# Substitutions in a nanobody against an Acidiphilium heme NO-binding protein

The target was a heme NO-binding domain-containing protein from Acidiphilium, possibly just one domain of it.

Target sequence: MIGLIPFLVDRFTTSHCGGDARQTILTACGQPPDFEFNIAQTYDDDLCRTVITAMAARTGLTVPDLYDRLGVFFLDWLAENLGSLFVGAEDTASFLMRLPIVYNSFAGTARGSGLQGAFEVVSVRPNGDHLRVTYQSQARFAGFYASFMRAVAAHFKQPIAINILAGDLDSPFCVFDVAALPVHPTPPSARQIYARDQPEVILCHGD

Starting nanobody, numbered sequentially like the target: QVQLQESGGGLVQAGGSLRLSCAASGNILRFKVMGWYRQAPGKEREFVAAITLGGNTSYADSVKGRFTISRDNAKNTVYLQMNSLKPEDTAVYYCASIDFDYWGQGTQVTVSS

Computed backbone of the complex, before any changes:
Amino acid sequence: MIGLIPFLVDRFTTSHCGGDARQTILTACGQPPDFEFNIAQTYDDDLCRTVITAMAARTGLTVPDLYDRLGVFFLDWLAENLGSLFVGAEDTASFLMRLPIVYNSFAGTARGSGLQGAFEVVSVRPNGDHLRVTYQSQARFAGFYASFMRAVAAHFKQPIAINILAGDLDSPFCVFDVAALPVHPTPPSARQIYARDQPEVILCHGD
Amino acid sequence: QVQLQESGGGLVQAGGSLRLSCAASGNILRFKVMGWYRQAPGKEREFVAAITLGGNTSYADSVKGRFTISRDNAKNTVYLQMNSLKPEDTAVYYCASIDFDYWGQGTQVTVSS
Repeated sequence: MIGLIPFLVDRFTTSHCGGDARQTILTACGQPPDFEFNIAQTYDDDLCRTVITAMAARTGLTVPDLYDRLGVFFLDWLAENLGSLFVGAEDTASFLMRLPIVYNSFAGTARGSGLQGAFEVVSVRPNGDHLRVTYQSQARFAGFYASFMRAVAAHFKQPIAINILAGDLDSPFCVFDVAALPVHPTPPSARQIYARDQPEVILCHGD
Repeated sequence: QVQLQESGGGLVQAGGSLRLSCAASGNILRFKVMGWYRQAPGKEREFVAAITLGGNTSYADSVKGRFTISRDNAKNTVYLQMNSLKPEDTAVYYCASIDFDYWGQGTQVTVSS
């Protein structure tokens, strides 16, 4: 997998669990406790899932809950470090259409990877209100990307529906249907169909 | 510009077999995920099987072990081998480019008891 993913998963682990728990988690995943991830390198396809599973075991949180938190963390990191990605992205759909380019840029930086083309985004309606997002990777990280797309929708305050058309979240491929939902103007307290208002939580607190 | 055409449907007795074919009029290599869906009378369209360019497959639980999806990129064709057919497999079967939302016309499969 491209080095961006484990680099940010590691920063997420440190930020939400603290340095001691990070060292324990990395050791349990077969890494030295002082190991540093490099964005420009490639790593084993199962590494990030192994780290997330170890975090779930320590925190009592589910893997889907951790992916939701990781999705917000990733988006916040992109906003801070790759702010140009957001320039001219006026909505969720226009942002998601950029993901293959961003992914392939990091895959092209990873030496000897052959990891390009893991993502595809296609508008299936002339007005751009329906996307097909295709994920294909042996990393089997589709569950994270579902959560990340929900984080993007929350950022633009545009409710979306995400459905799986083929594959599943744990397989080497998954095809998502991503559709804009109408915003209901009448109930001002109407909830977004996705919740990105996650509380600040120390995931390894009480460990 | 791409058209998908299903064939191989028909009437078959329970326990029998059919092979569905889906021919594409364009280059099927541009479609990363091809698949089959079905719609029984009075029911919603449901997923049956999918195959990637890399040969990864996915099946609905109701057809696992009985149905096999395959892909011949040189012939621009996707196949669905259906074995041990049951009356509940009776439906119109649609070939699709799932990633581009292209659909065939459908082919009727009827399984008699």

All structures here were computed rather than measured, so every effect on binding is a prediction.

## D99S

The first mutant replaced D99 in the nanobody's CDR3, which had no assignable contacts because the starting design could not be docked reliably. The substitution was predicted to improve binding, and this mutant became the reference. S99 lay at the edge of contact with target E120, V122, V124, R132 and T134. Removing a negative charge near E120 may have relieved repulsion.

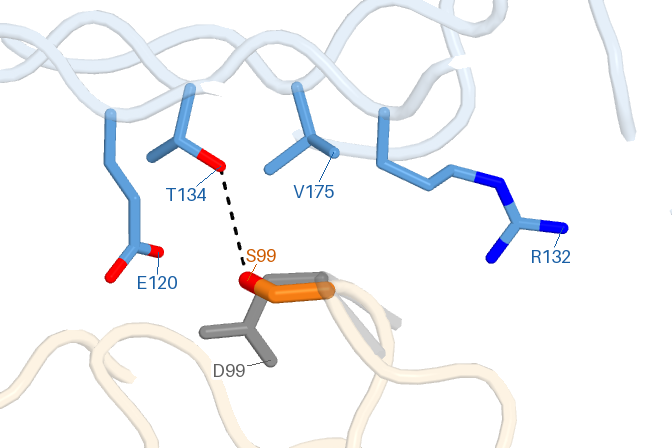
D99S is shown with target E120, R132, T134 and V175; in close-ups, old side chains are gray, new ones orange and target residues blue. These views use one predicted model apiece and draw its polar contacts as dashes; the description keeps to bonds found in a majority of the models.

## L53T and N56D

In CDR2, L53 grazed target Q136, while N56 hydrogen-bonded to target Q138 and rested against F173. The calculation favored the double mutant, making it the reference. T53 still only grazed Q136. D56 kept its predecessor's contacts and added target P172, and nanobody K32 now touched target T134. A closer fit may explain the gain, but neither substitution was tested alone.

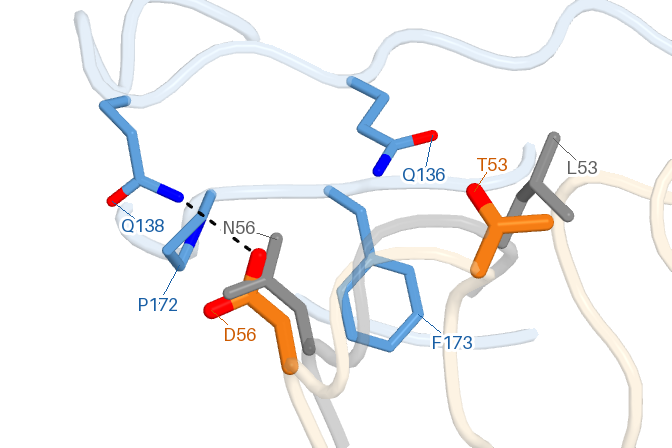
N56D and L53T are shown with target Q136, Q138, P172 and F173.

## D101T

CDR3 residue D101 lay against target V124 and R132, forming a salt bridge with the arginine. Threonine was expected to reduce affinity and was not kept. It made only marginal contact with R132, so losing the charge pair and the packing probably accounted for the decline.

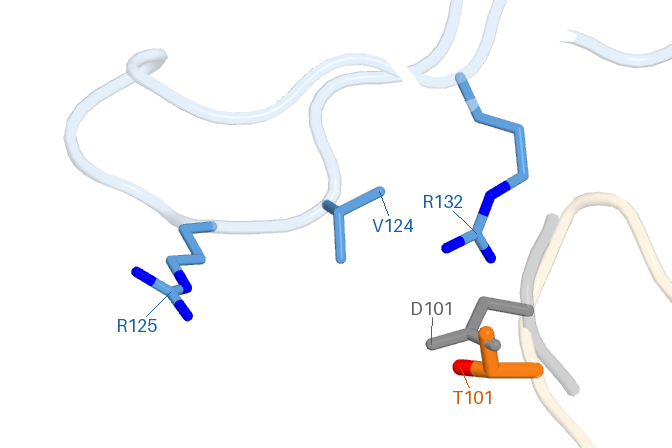
D101T is shown with target V124, R125 and R132.

## R30K

R30, in CDR1, scarcely reached target E120. Predicted binding was essentially unchanged, and the reference stood. Lysine kept both the positive charge and the faint contact, as might be expected of a conservative exchange at the periphery.

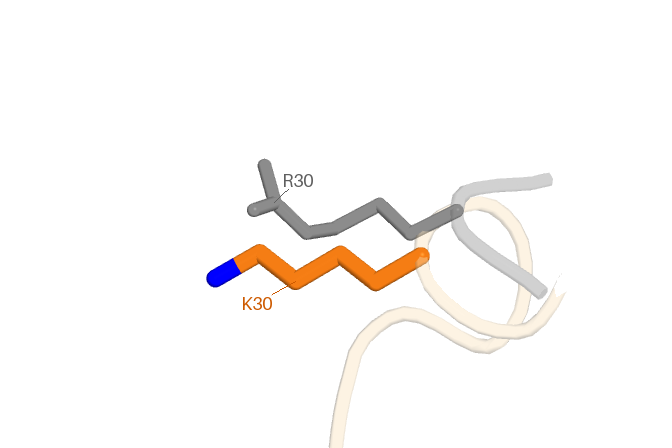
R30K is shown with no target residue close enough to draw.

## K32L, T52N and S99Q

This mutant altered all three CDRs. K32 hydrogen-bonded to the backbone of target G117 and touched E120 and T134. T52 lay against target Q136 and F173, and S99 now hydrogen-bonded to target E120. The predicted effect was strongly negative, and the mutant was discarded. No reliable binding mode remained. Lost polar contacts or crowding could have contributed, but the three effects could not be separated.

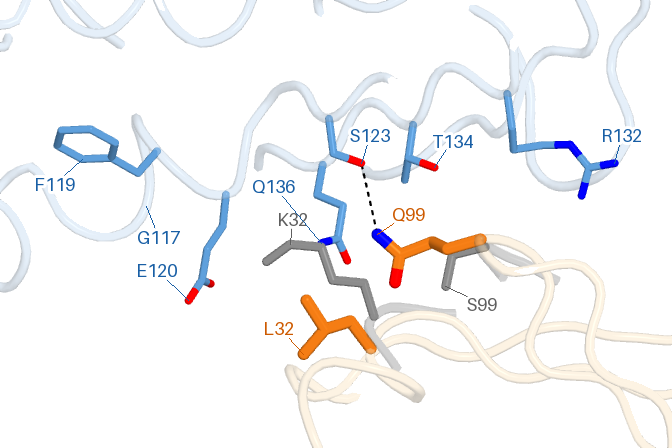
K32L and S99Q are shown with target residues including G117, E120, R132 and T134.

## T57M

CDR2 residue T57 just brushed target F173. The methionine mutant ranked about level with the reference, which was retained. The longer side chain also only brushed F173, apparently finding no additional surface to cover.

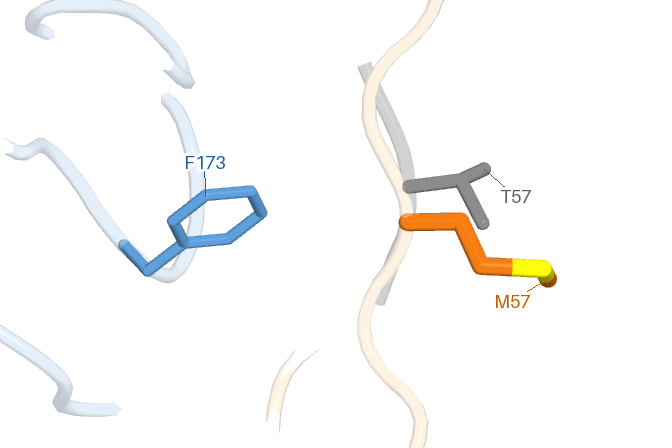
T57M is shown with target F173.

## T52S, S58K and D101E

In CDR2, T52 touched target Q136 and F173, and S58 also touched F173. In CDR3, D101 met target V124 and paired with R132. The triple mutant was predicted to bind better and became the reference.

S52 retained only F173, while K58 kept F173, reached target G167 and formed a salt bridge with target D168. E101 preserved the R132 bridge but lost V124 and approached the like-charged target D177. Elsewhere, nanobody V33 and T53 gained packing and a backbone hydrogen bond, respectively, with Q136. K32 traded its G117 and T134 contacts for a salt bridge with E120, and S99 lost its bond to E120. This mutant alone could not show which substitution helped.

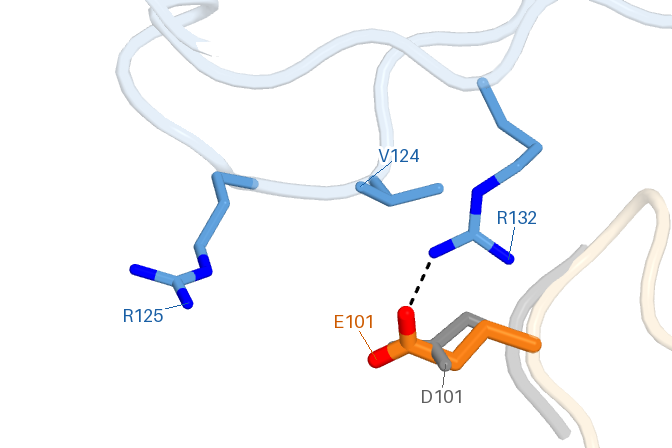
D101E is shown with target V124, R125 and R132.

## E101D

Nanobody E101, paired with target R132 but close to D177, was returned to aspartate. The reversion was expected to enhance affinity and was carried forward. D101 kept the salt bridge, regained V124 and no longer approached D177. The shorter acid evidently fitted better, suggesting that the preceding mutant had improved despite its glutamate.

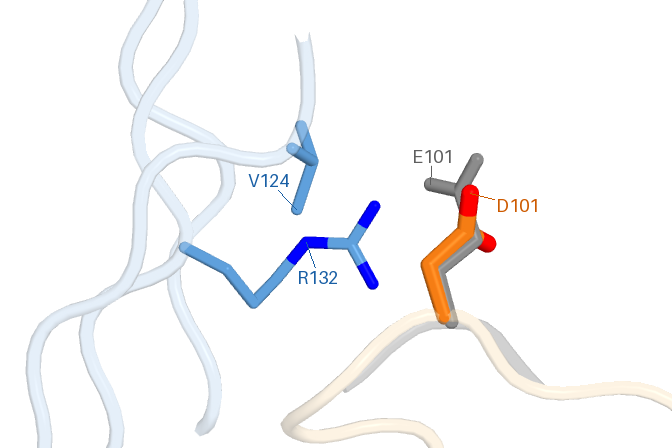
E101D is shown with target V124 and R132.

## K32Y

K32, in CDR1, rested against target E120 in the current reference. Tyrosine was strongly disfavored by the calculation and was dropped. It made no persistent target contact, and nanobody S99 lost the hydrogen bond and packing it had acquired with target T134. A flexible, positive side chain probably suited this acidic neighborhood better than a rigid ring.

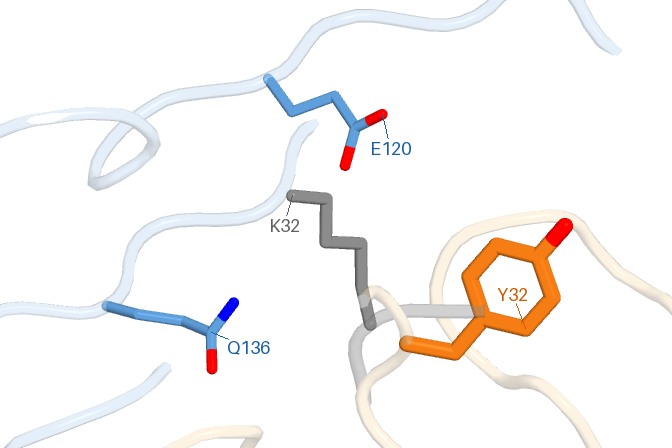
K32Y is shown with target E120 and Q136.

## D101L

Leucine next replaced nanobody D101, the partner of target V124 and R132. This mutant ranked far worse, leaving the reference in place. Its position on the target became uncertain. Although similar to aspartate in shape, leucine could not pair with arginine, which again pointed to the importance of the charge.

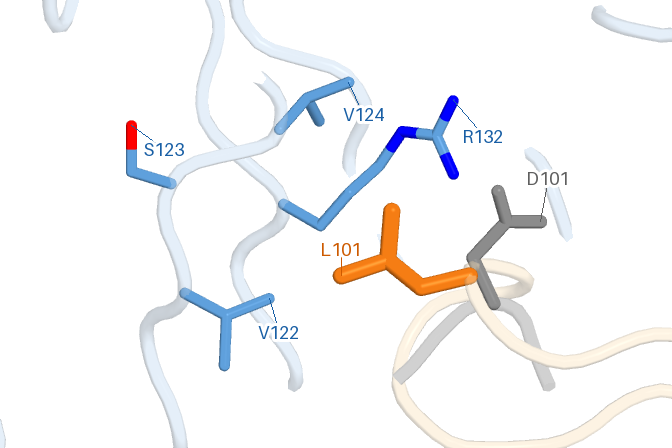
D101L is shown with target V122, S123, V124 and R132.

## S52R

CDR2 residue S52 sat against target F173. Arginine was predicted to bind much worse and was not adopted. The model gave no dependable complex, plausibly because a long, charged side chain could not fit where serine and threonine had.

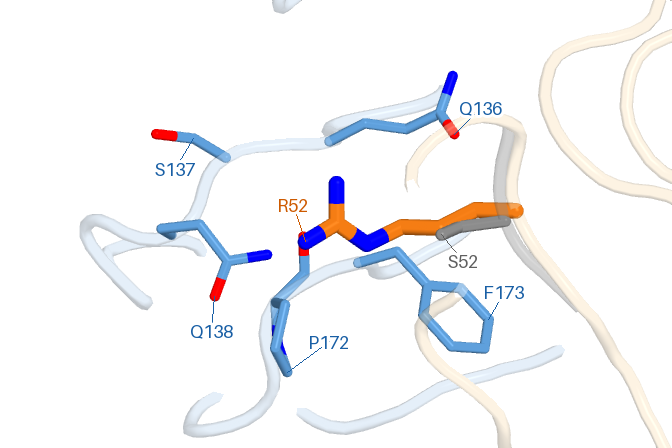
S52R is overlaid on the earlier design's pose, with target Q136, Q138, P172 and F173.

## S99Y and D101Q

In CDR3, S99 touched and hydrogen-bonded to target T134, while D101 contacted target V124 and R132. Together, the substitutions were expected to reduce affinity sharply, and neither was kept. No convincing docking emerged. Tyrosine may have crowded the serine's site, and glutamine removed the charge opposite R132; either could have sufficed.

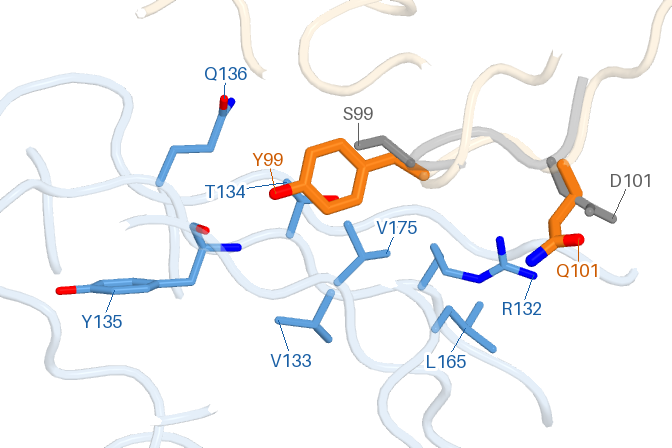
S99Y and D101Q are overlaid on the earlier design's pose, with target residues including R132, T134 and V175.

## K58S

Nanobody K58, which formed a salt bridge with target D168 and touched F173, was returned to serine. The predicted effect was positive, giving a new reference. S58 kept the F173 contact, and framework residue F47 gained a backbone hydrogen bond to target S189. The D168 bridge was thus dispensable, perhaps because an exposed ion pair gains little over contact with water.

With positions 58 and 101 both restored, only T52S remained from the earlier triple mutant. The net improvement could therefore be assigned to that substitution, possibly because the smaller residue let CDR2 settle closer.

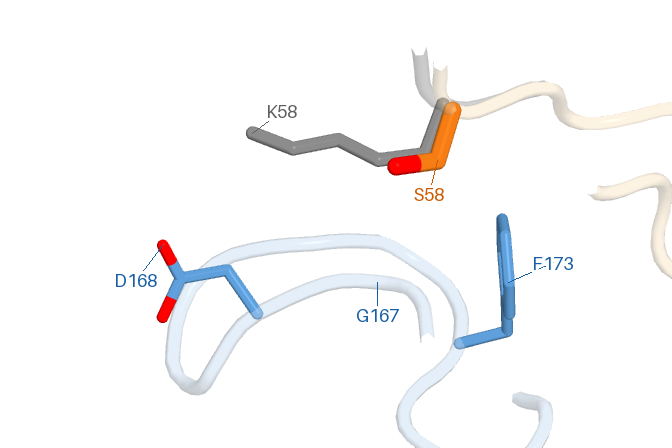
K58S is shown with target G167, D168 and F173.

## A50I and D101Y

A50, in CDR2, lay against target F173, and D101 held its contacts with target V124 and R132. The calculation heavily disfavored this pair, so the reference was unchanged. The mutant could not be placed reliably. Removing the acid at 101 had already proved costly, so the result said little about isoleucine at 50.

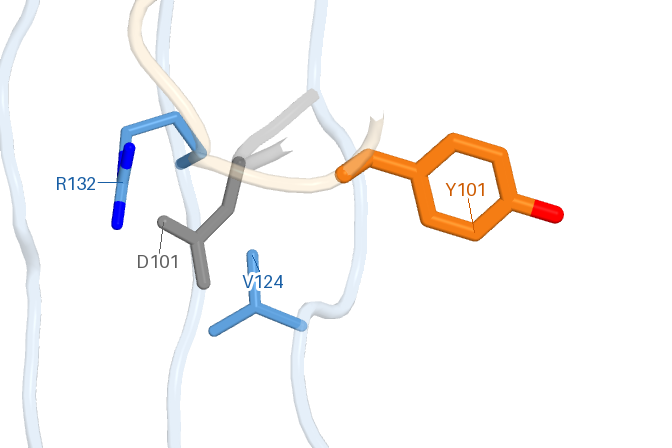
D101Y is overlaid on the earlier design's pose, with target V124 and R132.

## D56G

CDR2 residue D56 hydrogen-bonded to target Q138 and lay against P172 and F173. Predicted binding fell steeply with glycine, which was not retained. Only a glancing contact with F173 survived. Losing the side chain's bond and packing was the likely cause, and added loop flexibility may have contributed.

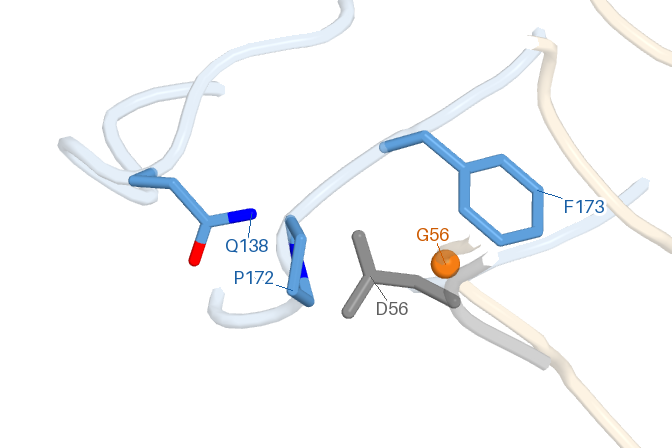
D56G is shown with target Q138, P172 and F173.

## A50F, G54L and T57Y

Three CDR2 residues were enlarged together. A50 rested on target F173, while G54 and T57 only skimmed target Q136 and F173, respectively. The mutant ranked far below the reference and was set aside. It had no well-defined binding mode. Excess bulk was a plausible cause, although no single substitution could be blamed.

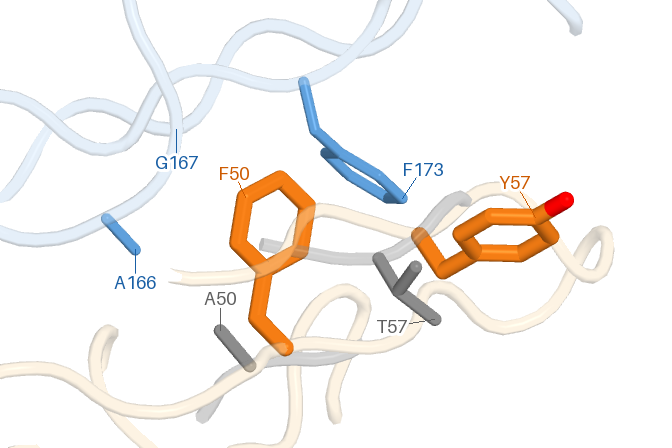
A50F and T57Y are shown with target A166, G167 and F173.

## The resulting design

The best design was the reference obtained with K58S. It differed from the start by T52S, L53T, N56D and D99S, ranked far better, and had a confidently modeled interface.

Its sequence was: QVQLQESGGGLVQAGGSLRLSCAASGNILRFKVMGWYRQAPGKEREFVAAISTGGDTSYADSVKGRFTISRDNAKNTVYLQMNSLKPEDTAVYYCASISFDYWGQGTQVTVSS

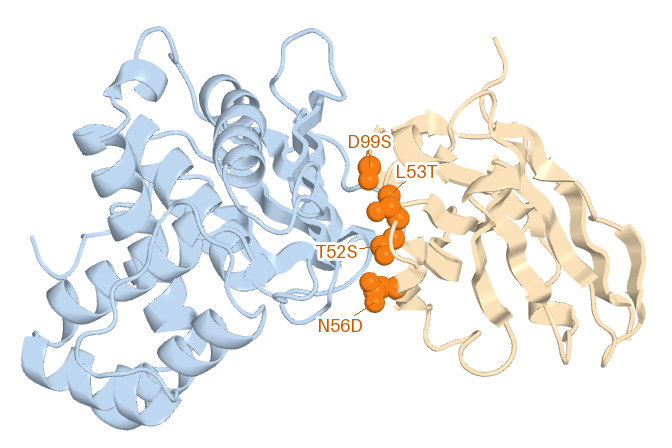
The final complex is shown with the target pale blue, the nanobody pale orange and the side chains that differ from the start as orange spheres.

## What the target wants from a binder

The predictions favored short side chains around target F173, which was contacted by nanobody V33, A50, S52, D56 and S58. Serine was preferred at 52 and 58. Small polar residues supplied the neighboring hydrogen bonds, from T53 to target Q136 and from D56 to target Q138.

In CDR3, the calculations favored aspartate at 101, opposite target R132 and V124, and serine at 99, beside target T134. Nanobody I98 bonded to R132 through the backbone and covered target L165, A166 and V175, while F100 met target V122. Framework R45 and F47 reached target P188 and S189. These four nanobody positions were never varied, so their preferences remained untested.

The predictions argued against removing or lengthening the acid at 101, placing arginine at 52, deleting the side chain at 56, or exchanging K32 near target E120 for tyrosine. Added bulk at 50 and 99 was suspect, though tested only in combinations. Overall, the models favored a close fit of small residues with one well-placed salt bridge to R132.